Changes to a minibinder against Bugula neritina SWEET1

A tryptophan flanked by asparagine, valine and tyrosine side chains marks the largely helical site on this target, the sugar transporter SWEET1 from Bugula neritina. The binder has 70 residues and meets it with two helices. All structures and outcomes here come from computed models of the complex, with nothing measured.

Target sequence: MEDGEYTLLDYVSSVAAFSSILYYATGWPLVWRVTKRRDTGIISTFPYVALLTNCTVWTLYGKLADNFVLKLVNFVGASHQIVYILVLYYYSKSKRLFNMQLLYSVMFIAGIFSYSYLT

Starting binder sequence: MKKKKKKKKNKKKKKKKKIKKKLKIYIYFIYQKLMLIPSHLRYLNGGISPIDFDIAHLKEFISSLIMMSL

Modelled complex:
Amino acid sequence: MEDGEYTLLDYVSSVAAFSSILYYATGWPLVWRVTKRRDTGIISTFPYVALLTNCTVWTLYGKLADNFVLKLVNFVGASHQIVYILVLYYYSKSKRLFNMQLLYSVMFIAGIFSYSYLT
Amino acid sequence: MKKKKKKKKNKKKKKKKKIKKKLKIYIYFIYQKLMLIPSHLRYLNGGISPIDFDIAHLKEFISSLIMMSL
Repeated sequence: MEDGEYTLLDYVSSVAAFSSILYYATGWPLVWRVTKRRDTGIISTFPYVALLTNCTVWTLYGKLADNFVLKLVNFVGASHQIVYILVLYYYSKSKRLFNMQLLYSVMFIAGIFSYSYLT
Repeated sequence: MKKKKKKKKNKKKKKKKKIKKKLKIYIYFIYQKLMLIPSHLRYLNGGISPIDFDIAHLKEFISSLIMMSL
């Protein structure tokens, strides 16, 4: 029973890691298209900022819970979102809303880290 | 003896709960990512409105925070 639980846990964690990496990789067509066109088009920045924020918080969660898989996968995820955000920022014509999203993201992350440190 | 047995039972129960939570988190990631992969590709090709995709990611962000707290 317990050996089966650990084997199942390893299997499910591997599938979760693989599916997560696959999803993060679907953003590479974004980089290719935006760079080639030199224009962001209709692409909103919010999904990528939200994902960066989420991945960063999950990386912290993984560190605090001593969960290497969560920490590694979400660190990779955050790295991918940073790349996508940089590409979008460079080619964006209007940066006002984008700057607000980044500011809120930074403030939220700082709050979570401060709360974690104090508790 | 009774206190030692109760403490050992509580420790075993806590360990099982911790494993169960890890499993829930991994399954949540799998489900979320498998749903988002086709949505993201469709979004990049113009098949989903930007506002609908923004709302979807807001929902997933909130859901993620709830999952962390459980």

Each candidate makes changes to the template, the best binder so far, and is compared with it.

1. L23V/F29Y. In the binder's first helix, Leu23 packs against target Leu9 and Val12, and Phe29 against Trp58, Leu70 and Asn74. The candidate ranks lower and is dropped. Val23 shifts to Leu8 and Leu9, while Tyr29 keeps the old packing and adds hydrogen bonds to target Ser20 and Asn74. These may not repay the lost Val12 contact or the cost of burying a hydroxyl.

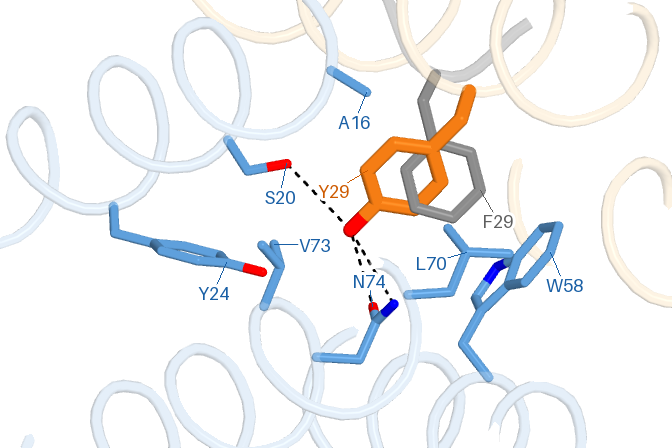
F29Y near target Ser20, Trp58, Leu70 and Asn74, with the old side chain gray, the new one orange and target residues blue. In every panel, a dashed line is a polar contact in that particular model; the text counts only contacts that most of the models share.

2. L23M/K33V. Leu23 covers target Leu9 and Val12; Lys33 lies along target Ser19, Ser20, Tyr23 and Tyr24. The modelled interaction gets much weaker, and the template stays. No reliable pose emerges. Valine probably cannot span the surface that lysine's long chain covers, though Met23 may contribute.

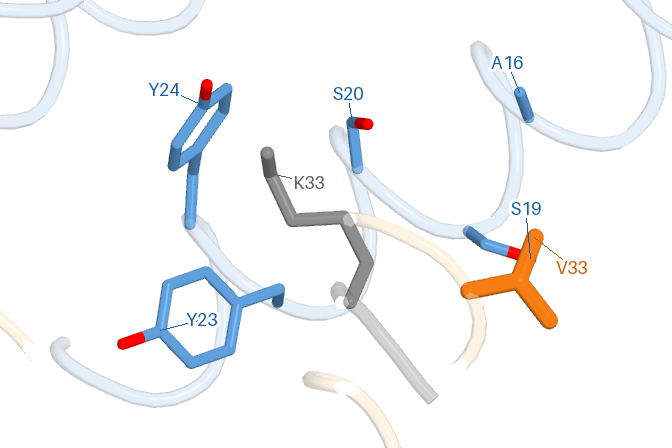
K33V with target Ser19, Ser20, Tyr23 and Tyr24.

3. I25L/D54G. Ile25 rests on target Trp58, Tyr61 and Leu70. In the second helix, Asp54 hydrogen-bonds to target Ser44 and touches Phe46. The pair is computed to be highly unfavorable and is discarded. The binder's placement becomes uncertain. Glycine removes a hydrogen-bonding side chain and may loosen the helix, but leucine's different branching could also matter.

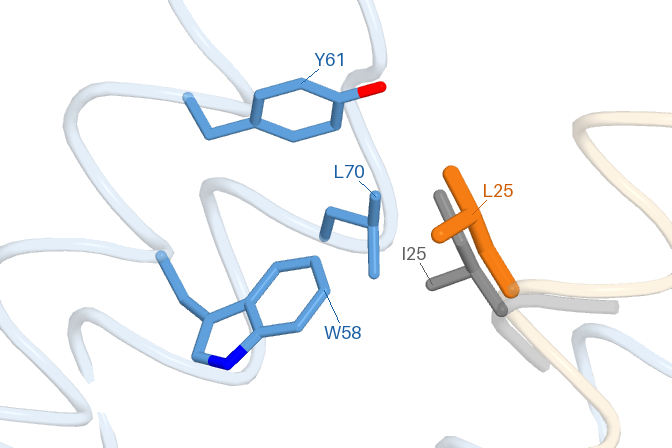
I25L beside target Trp58, Tyr61 and Leu70.

4. L23Y/I25P. Both replace aliphatic side chains, Leu23 on target Leu9 and Val12, and Ile25 on Trp58, Tyr61 and Leu70. This candidate ranks far below the template, which is kept. It has no dependable docked structure. Proline lacks the amide hydrogen that a helix needs, making it the likelier cause.

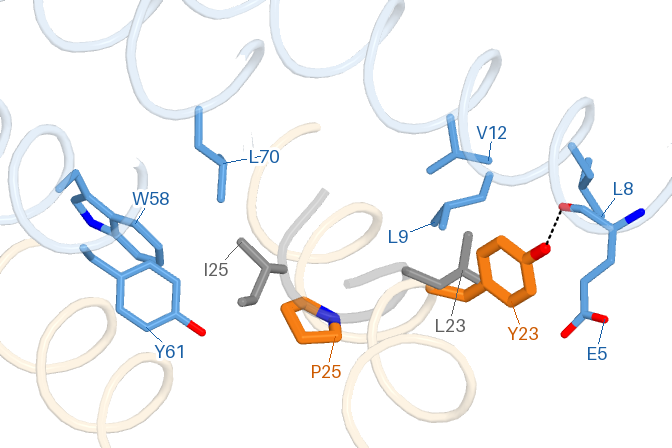
L23Y and I25P with target Leu9, Val12, Trp58, Tyr61 and Leu70.

5. L34H/L65Q. Leu34 has no lasting target contact, whereas Leu65 packs against target Phe108. These changes are expected to reduce affinity sharply and are not kept. His34 also makes no stable contact; Gln65 still meets Phe108 and hydrogen-bonds to target Asn54. The contacts do not explain the drop, although a polar amide may be costly beside that ring.

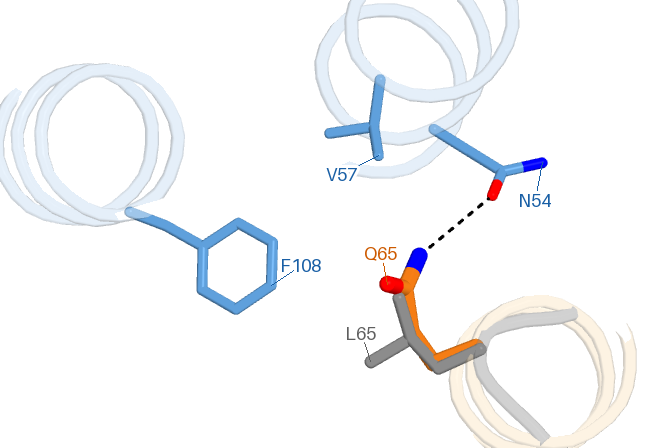
L65Q near target Asn54, Val57 and Phe108.

6. K22Q/L58F. Lys22 leans on target Leu9, and binder Leu58 on target Phe46. The ranking is essentially unchanged, so the template stands. Gln22 only grazes Leu9 and Asn67, and Phe58 keeps the Phe46 contact. Both positions appear to have some latitude.

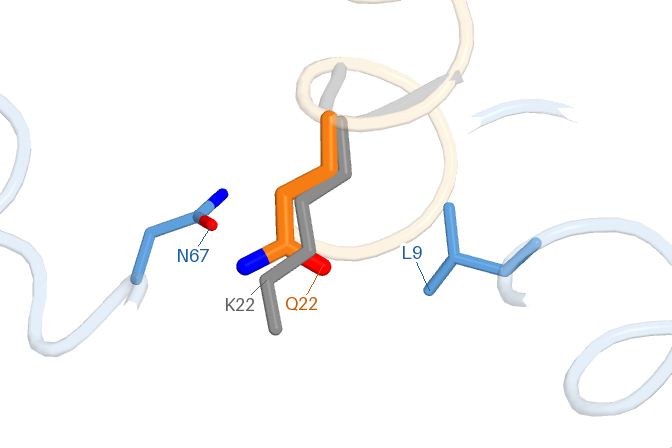
K22Q with target Leu9 and Asn67.

7. K4N/I37F/L44E. Lys4 makes no steady contact. Ile37 packs on target Leu22, Tyr23 and Thr26, while Leu44 touches target Leu30 and hydrogen-bonds through its backbone to Arg33. The modelled interaction gets stronger, and this becomes the template. Asn4 stays off the interface, Phe37 lies against Leu22 and Tyr23, and Glu44 forms a salt bridge with Arg33. Binder Lys33 gains a hydrogen bond to target Ser20, while binder His40 loses those to Thr26 and Tyr48. Charge pairing and aromatic packing are both plausible sources of the gain.

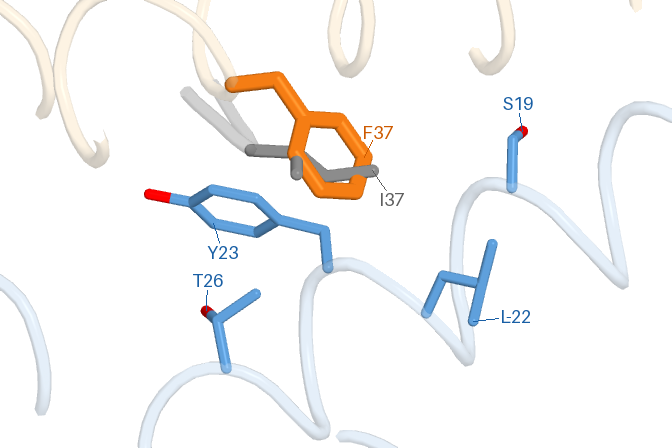
I37F against target Leu22, Tyr23 and Thr26.

8. I30M/Y43L. Ile30 sits on target Val15 and Ala16; Tyr43 now just brushes target Ile43 and Ser44. The candidate ranks much lower and is set aside. The model cannot place it with confidence. Flexible methionine may fit the small target side chains poorly, but its effect is not separated from that of Leu43.

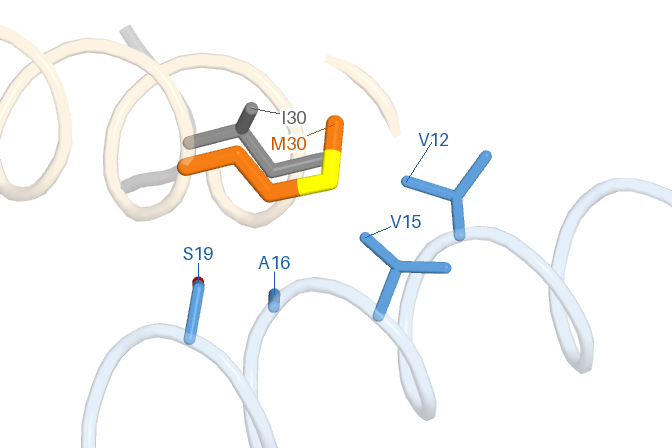
I30M with target Val12, Val15, Ala16 and Ser19.

9. K22Q/F37M. Lys22 contacts target Leu9, and Phe37 contacts target Leu22 and Tyr23. A large reduction in affinity is predicted, leaving the template in place. No convincing complex forms. Since Gln22 was tolerated in candidate 6, suspicion falls on methionine, which may pack less firmly than a rigid side chain.

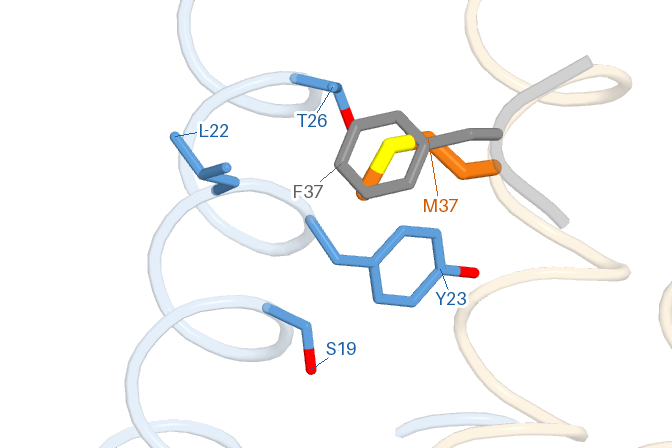
F37M near target Leu22, Tyr23 and Thr26.

10. F29Y/F37W. Phe29 lies against target Trp58, Leu70 and Asn74, and Phe37 against Leu22 and Tyr23. Enlarging both is computed to be very unfavorable, and neither change is retained. Tyr29 hydrogen-bonds to target Tyr24 and Asn74 but leaves Leu70, and Trp37 reaches Thr26. Binder Lys33 loses its Ser19 contact and its bond to Ser20, suggesting that the larger side chains disturb the fit between them.

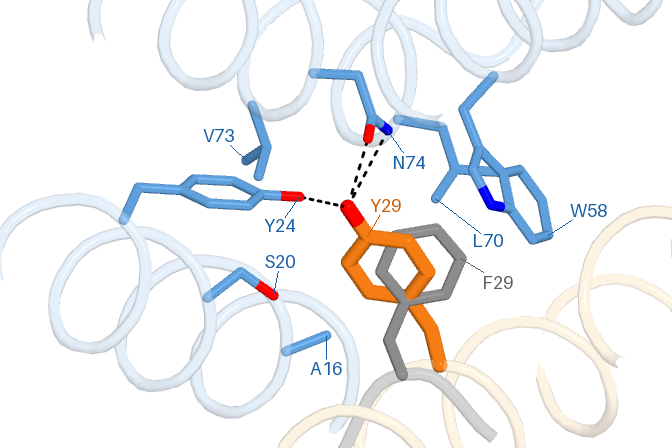
F29Y among target Ser20, Tyr24, Trp58, Leu70 and Asn74.

11. L34A/F53Y. Leu34 has no regular partner on the target, and Phe53 packs on target Pro47. The candidate ranks higher and takes over as the template. Ala34 remains out of contact, while Tyr53 keeps Pro47 and adds a hydrogen bond to target Tyr23. A polar contact gained without losing packing could explain this, though alanine's high helix propensity may also help.

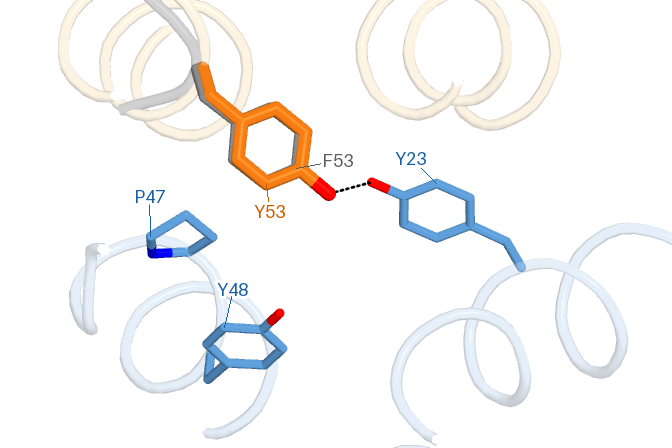
F53Y with target Tyr23, Pro47 and Tyr48.

12. D52E/E60N. Neither Asp52 nor Glu60, both in the second helix, consistently touches the target. Predicted affinity is about the same, and the template is unchanged. Glu52 finds no partner and Asn60 only skims target Leu51 and Asn54, consistent with peripheral roles.

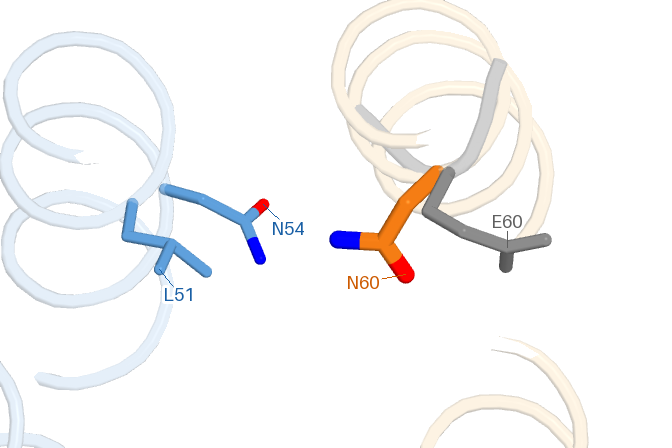
E60N near target Leu51 and Asn54.

13. E44W/S64W. Glu44 pairs with target Arg33, and Ser64 hydrogen-bonds to target Asn54 and Trp58. The modelled interaction becomes far weaker, so both changes are rejected. The pose is unreliable. The salt bridge is no longer possible, and an indole probably overfills the space that serine occupies.

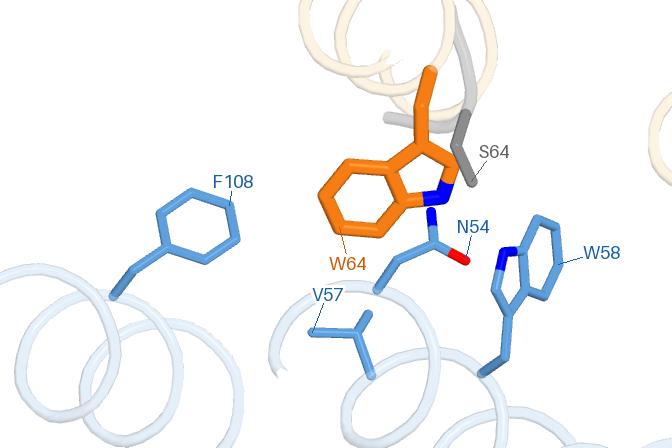
S64W with target Asn54, Val57, Trp58 and Phe108.

14. F37P/F61H. Phe37 touches target Leu22, Tyr23 and, in this model, Thr26; Phe61 packs against target Thr53, Asn54 and Phe108. The result ranks far lower and goes no further. No well-defined binding mode is found. Proline likely distorts the first helix, and histidine offers a smaller, more polar ring to Phe108.

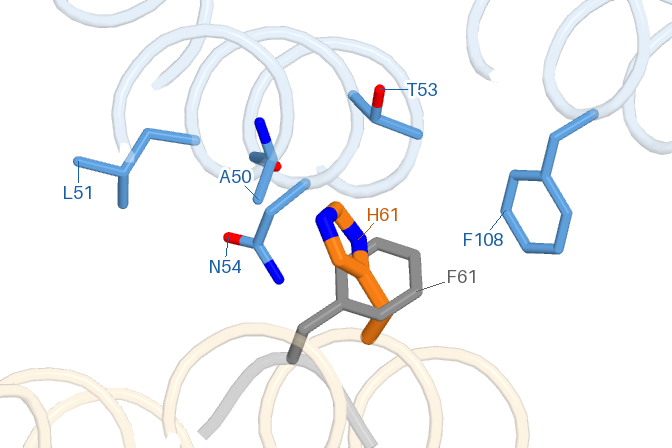
F61H beside target Thr53, Asn54 and Phe108.

15. K21R/K22D. Lys21 is only just in reach of target Tyr61, and Lys22 packs on target Leu9. The pair is expected to enhance affinity and is carried into the new template. Arg21 hydrogen-bonds to Tyr61 and Asp22 to target Asn67. Binder Lys18 gains a bond to the backbone of target Ala65, although binder Lys16 loses a salt bridge to Glu5. The new hydrogen bonds plausibly secure this end of the interface.

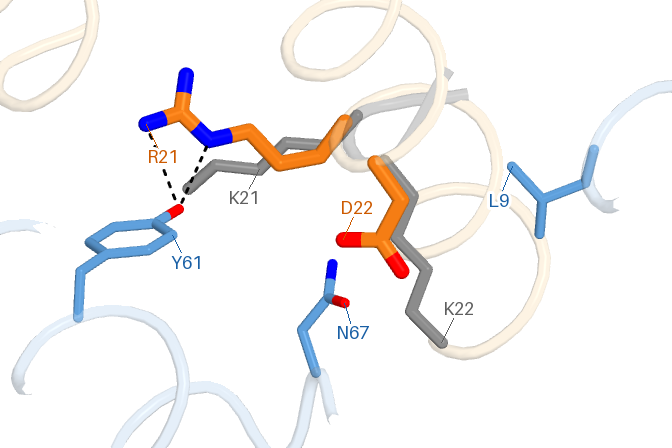
K21R and K22D with target Leu9, Tyr61 and Asn67.

16. I30H/F61Y. Ile30 covers target Val15 and Ala16, and Phe61 meets Thr53, Asn54 and Phe108. The computed effect is strongly unfavorable; the template holds. Both new side chains keep those contacts, and His30 adds a hydrogen bond to target Ser19. However, binder Tyr26 loses target Ala16 and binder Lys33 its bond to Ser20. Burying polar groups may cost more than the new bond returns.

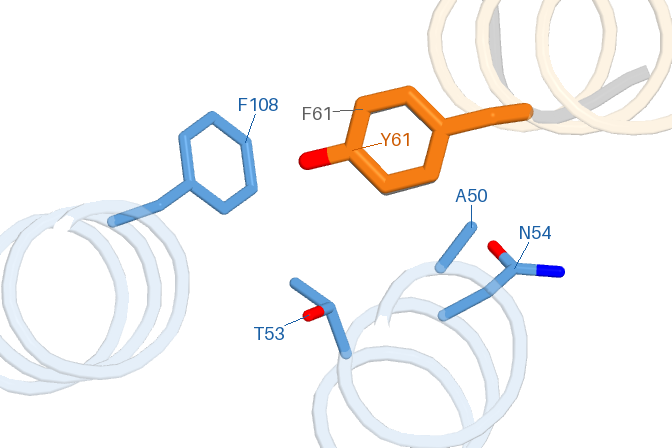
F61Y with target Ala50, Thr53, Asn54 and Phe108.

17. I30V/M67K. Ile30 packs on target Val15 and Ala16, and Met67 on target Trp58. The ranking falls steeply, and the candidate is abandoned. Its position on the target is unresolved. Valine may leave a gap, and lysine brings a charge to a hydrophobic contact; either could be responsible.

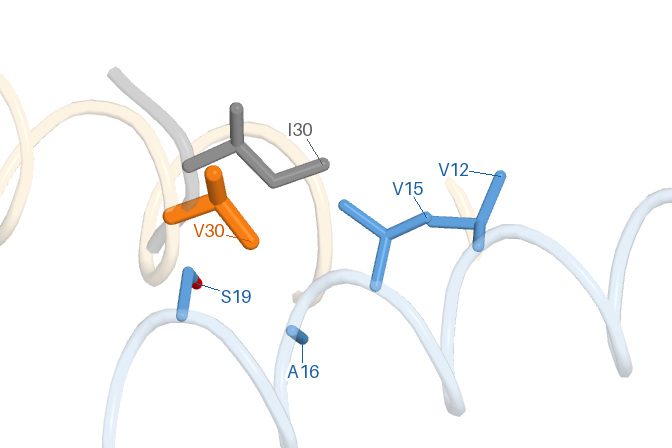
I30V near target Val15, Ala16 and Ser19.

18. L58F/S64Y. Binder Leu58 touches target Phe46, while Ser64 bonds to target Asn54 and Trp58. Affinity is expected to fall greatly, so the template remains. There is no trustworthy pose. Phe58 was tolerated in candidate 6, which points to crowding by Tyr64, as suspected for tryptophan at the same position.

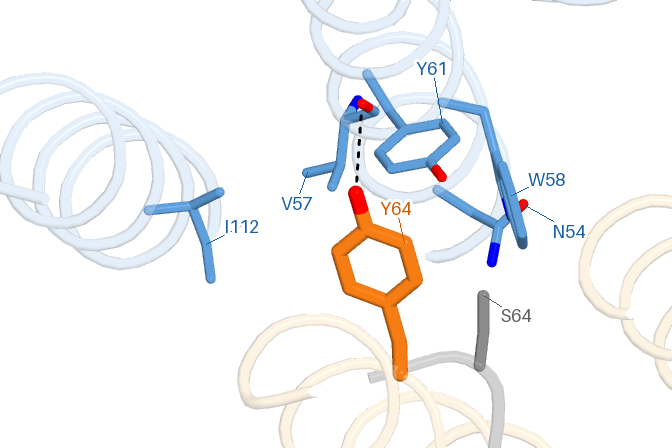
S64Y among target Asn54, Val57, Trp58 and Tyr61.

The best design is candidate 15, which carries K4N/K21R/K22D/L34A/I37F/L44E/F53Y. It ranks far above the starting binder, and its interface is predicted with confidence.

Final binder sequence: MKKNKKKKKNKKKKKKKKIKRDLKIYIYFIYQKAMLFPSHLRYENGGISPIDYDIAHLKEFISSLIMMSL

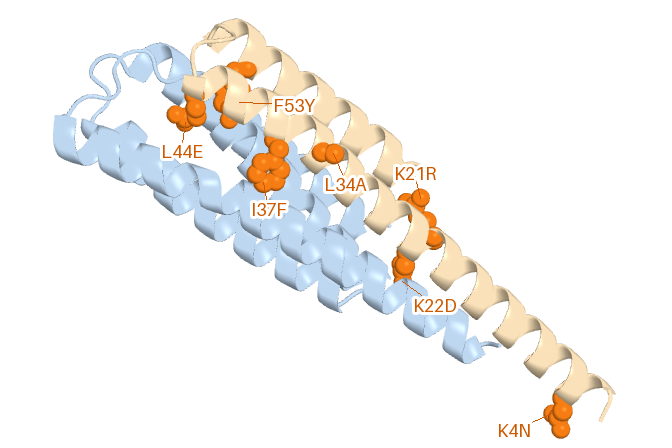
The final complex, with the target pale blue, the binder pale orange and side chains that differ from the start as orange spheres.

The predictions favor a hydrophobic core with well-placed polar contacts, though changes were always made together and individual roles are inferred. Binder Ile25, Phe29, Met67 and Met68 surround target Trp58, alongside a small hydrogen-bonding Ser64. Binder Leu23, Tyr26 and Ile30 cover the target helix from Leu8 to Ala16, and binder Phe61 and Leu65 supply nonpolar packing on Phe108. Target Tyr23 is met by the long chain of binder Lys33, the ring of Phe37 and a hydrogen bond from His57.

Toward the edges, the models favor binder Glu44 opposite target Arg33, Asp54 at Ser44, Arg21 at Tyr61 and Asp22 at Asn67. Binder Tyr53 packs on target Pro47, though its bond to Tyr23 does not persist in the final model. Binder positions 52, 58 and 60 appear tolerant of the modest changes tried.

The predictions argue against helical prolines, large rings at binder position 64, shortening Lys33, replacing Ile30, and methionine or tryptophan at 37. They also discourage adding polar groups at binder positions 29, 61, 65 and 67, even where a new hydrogen bond forms.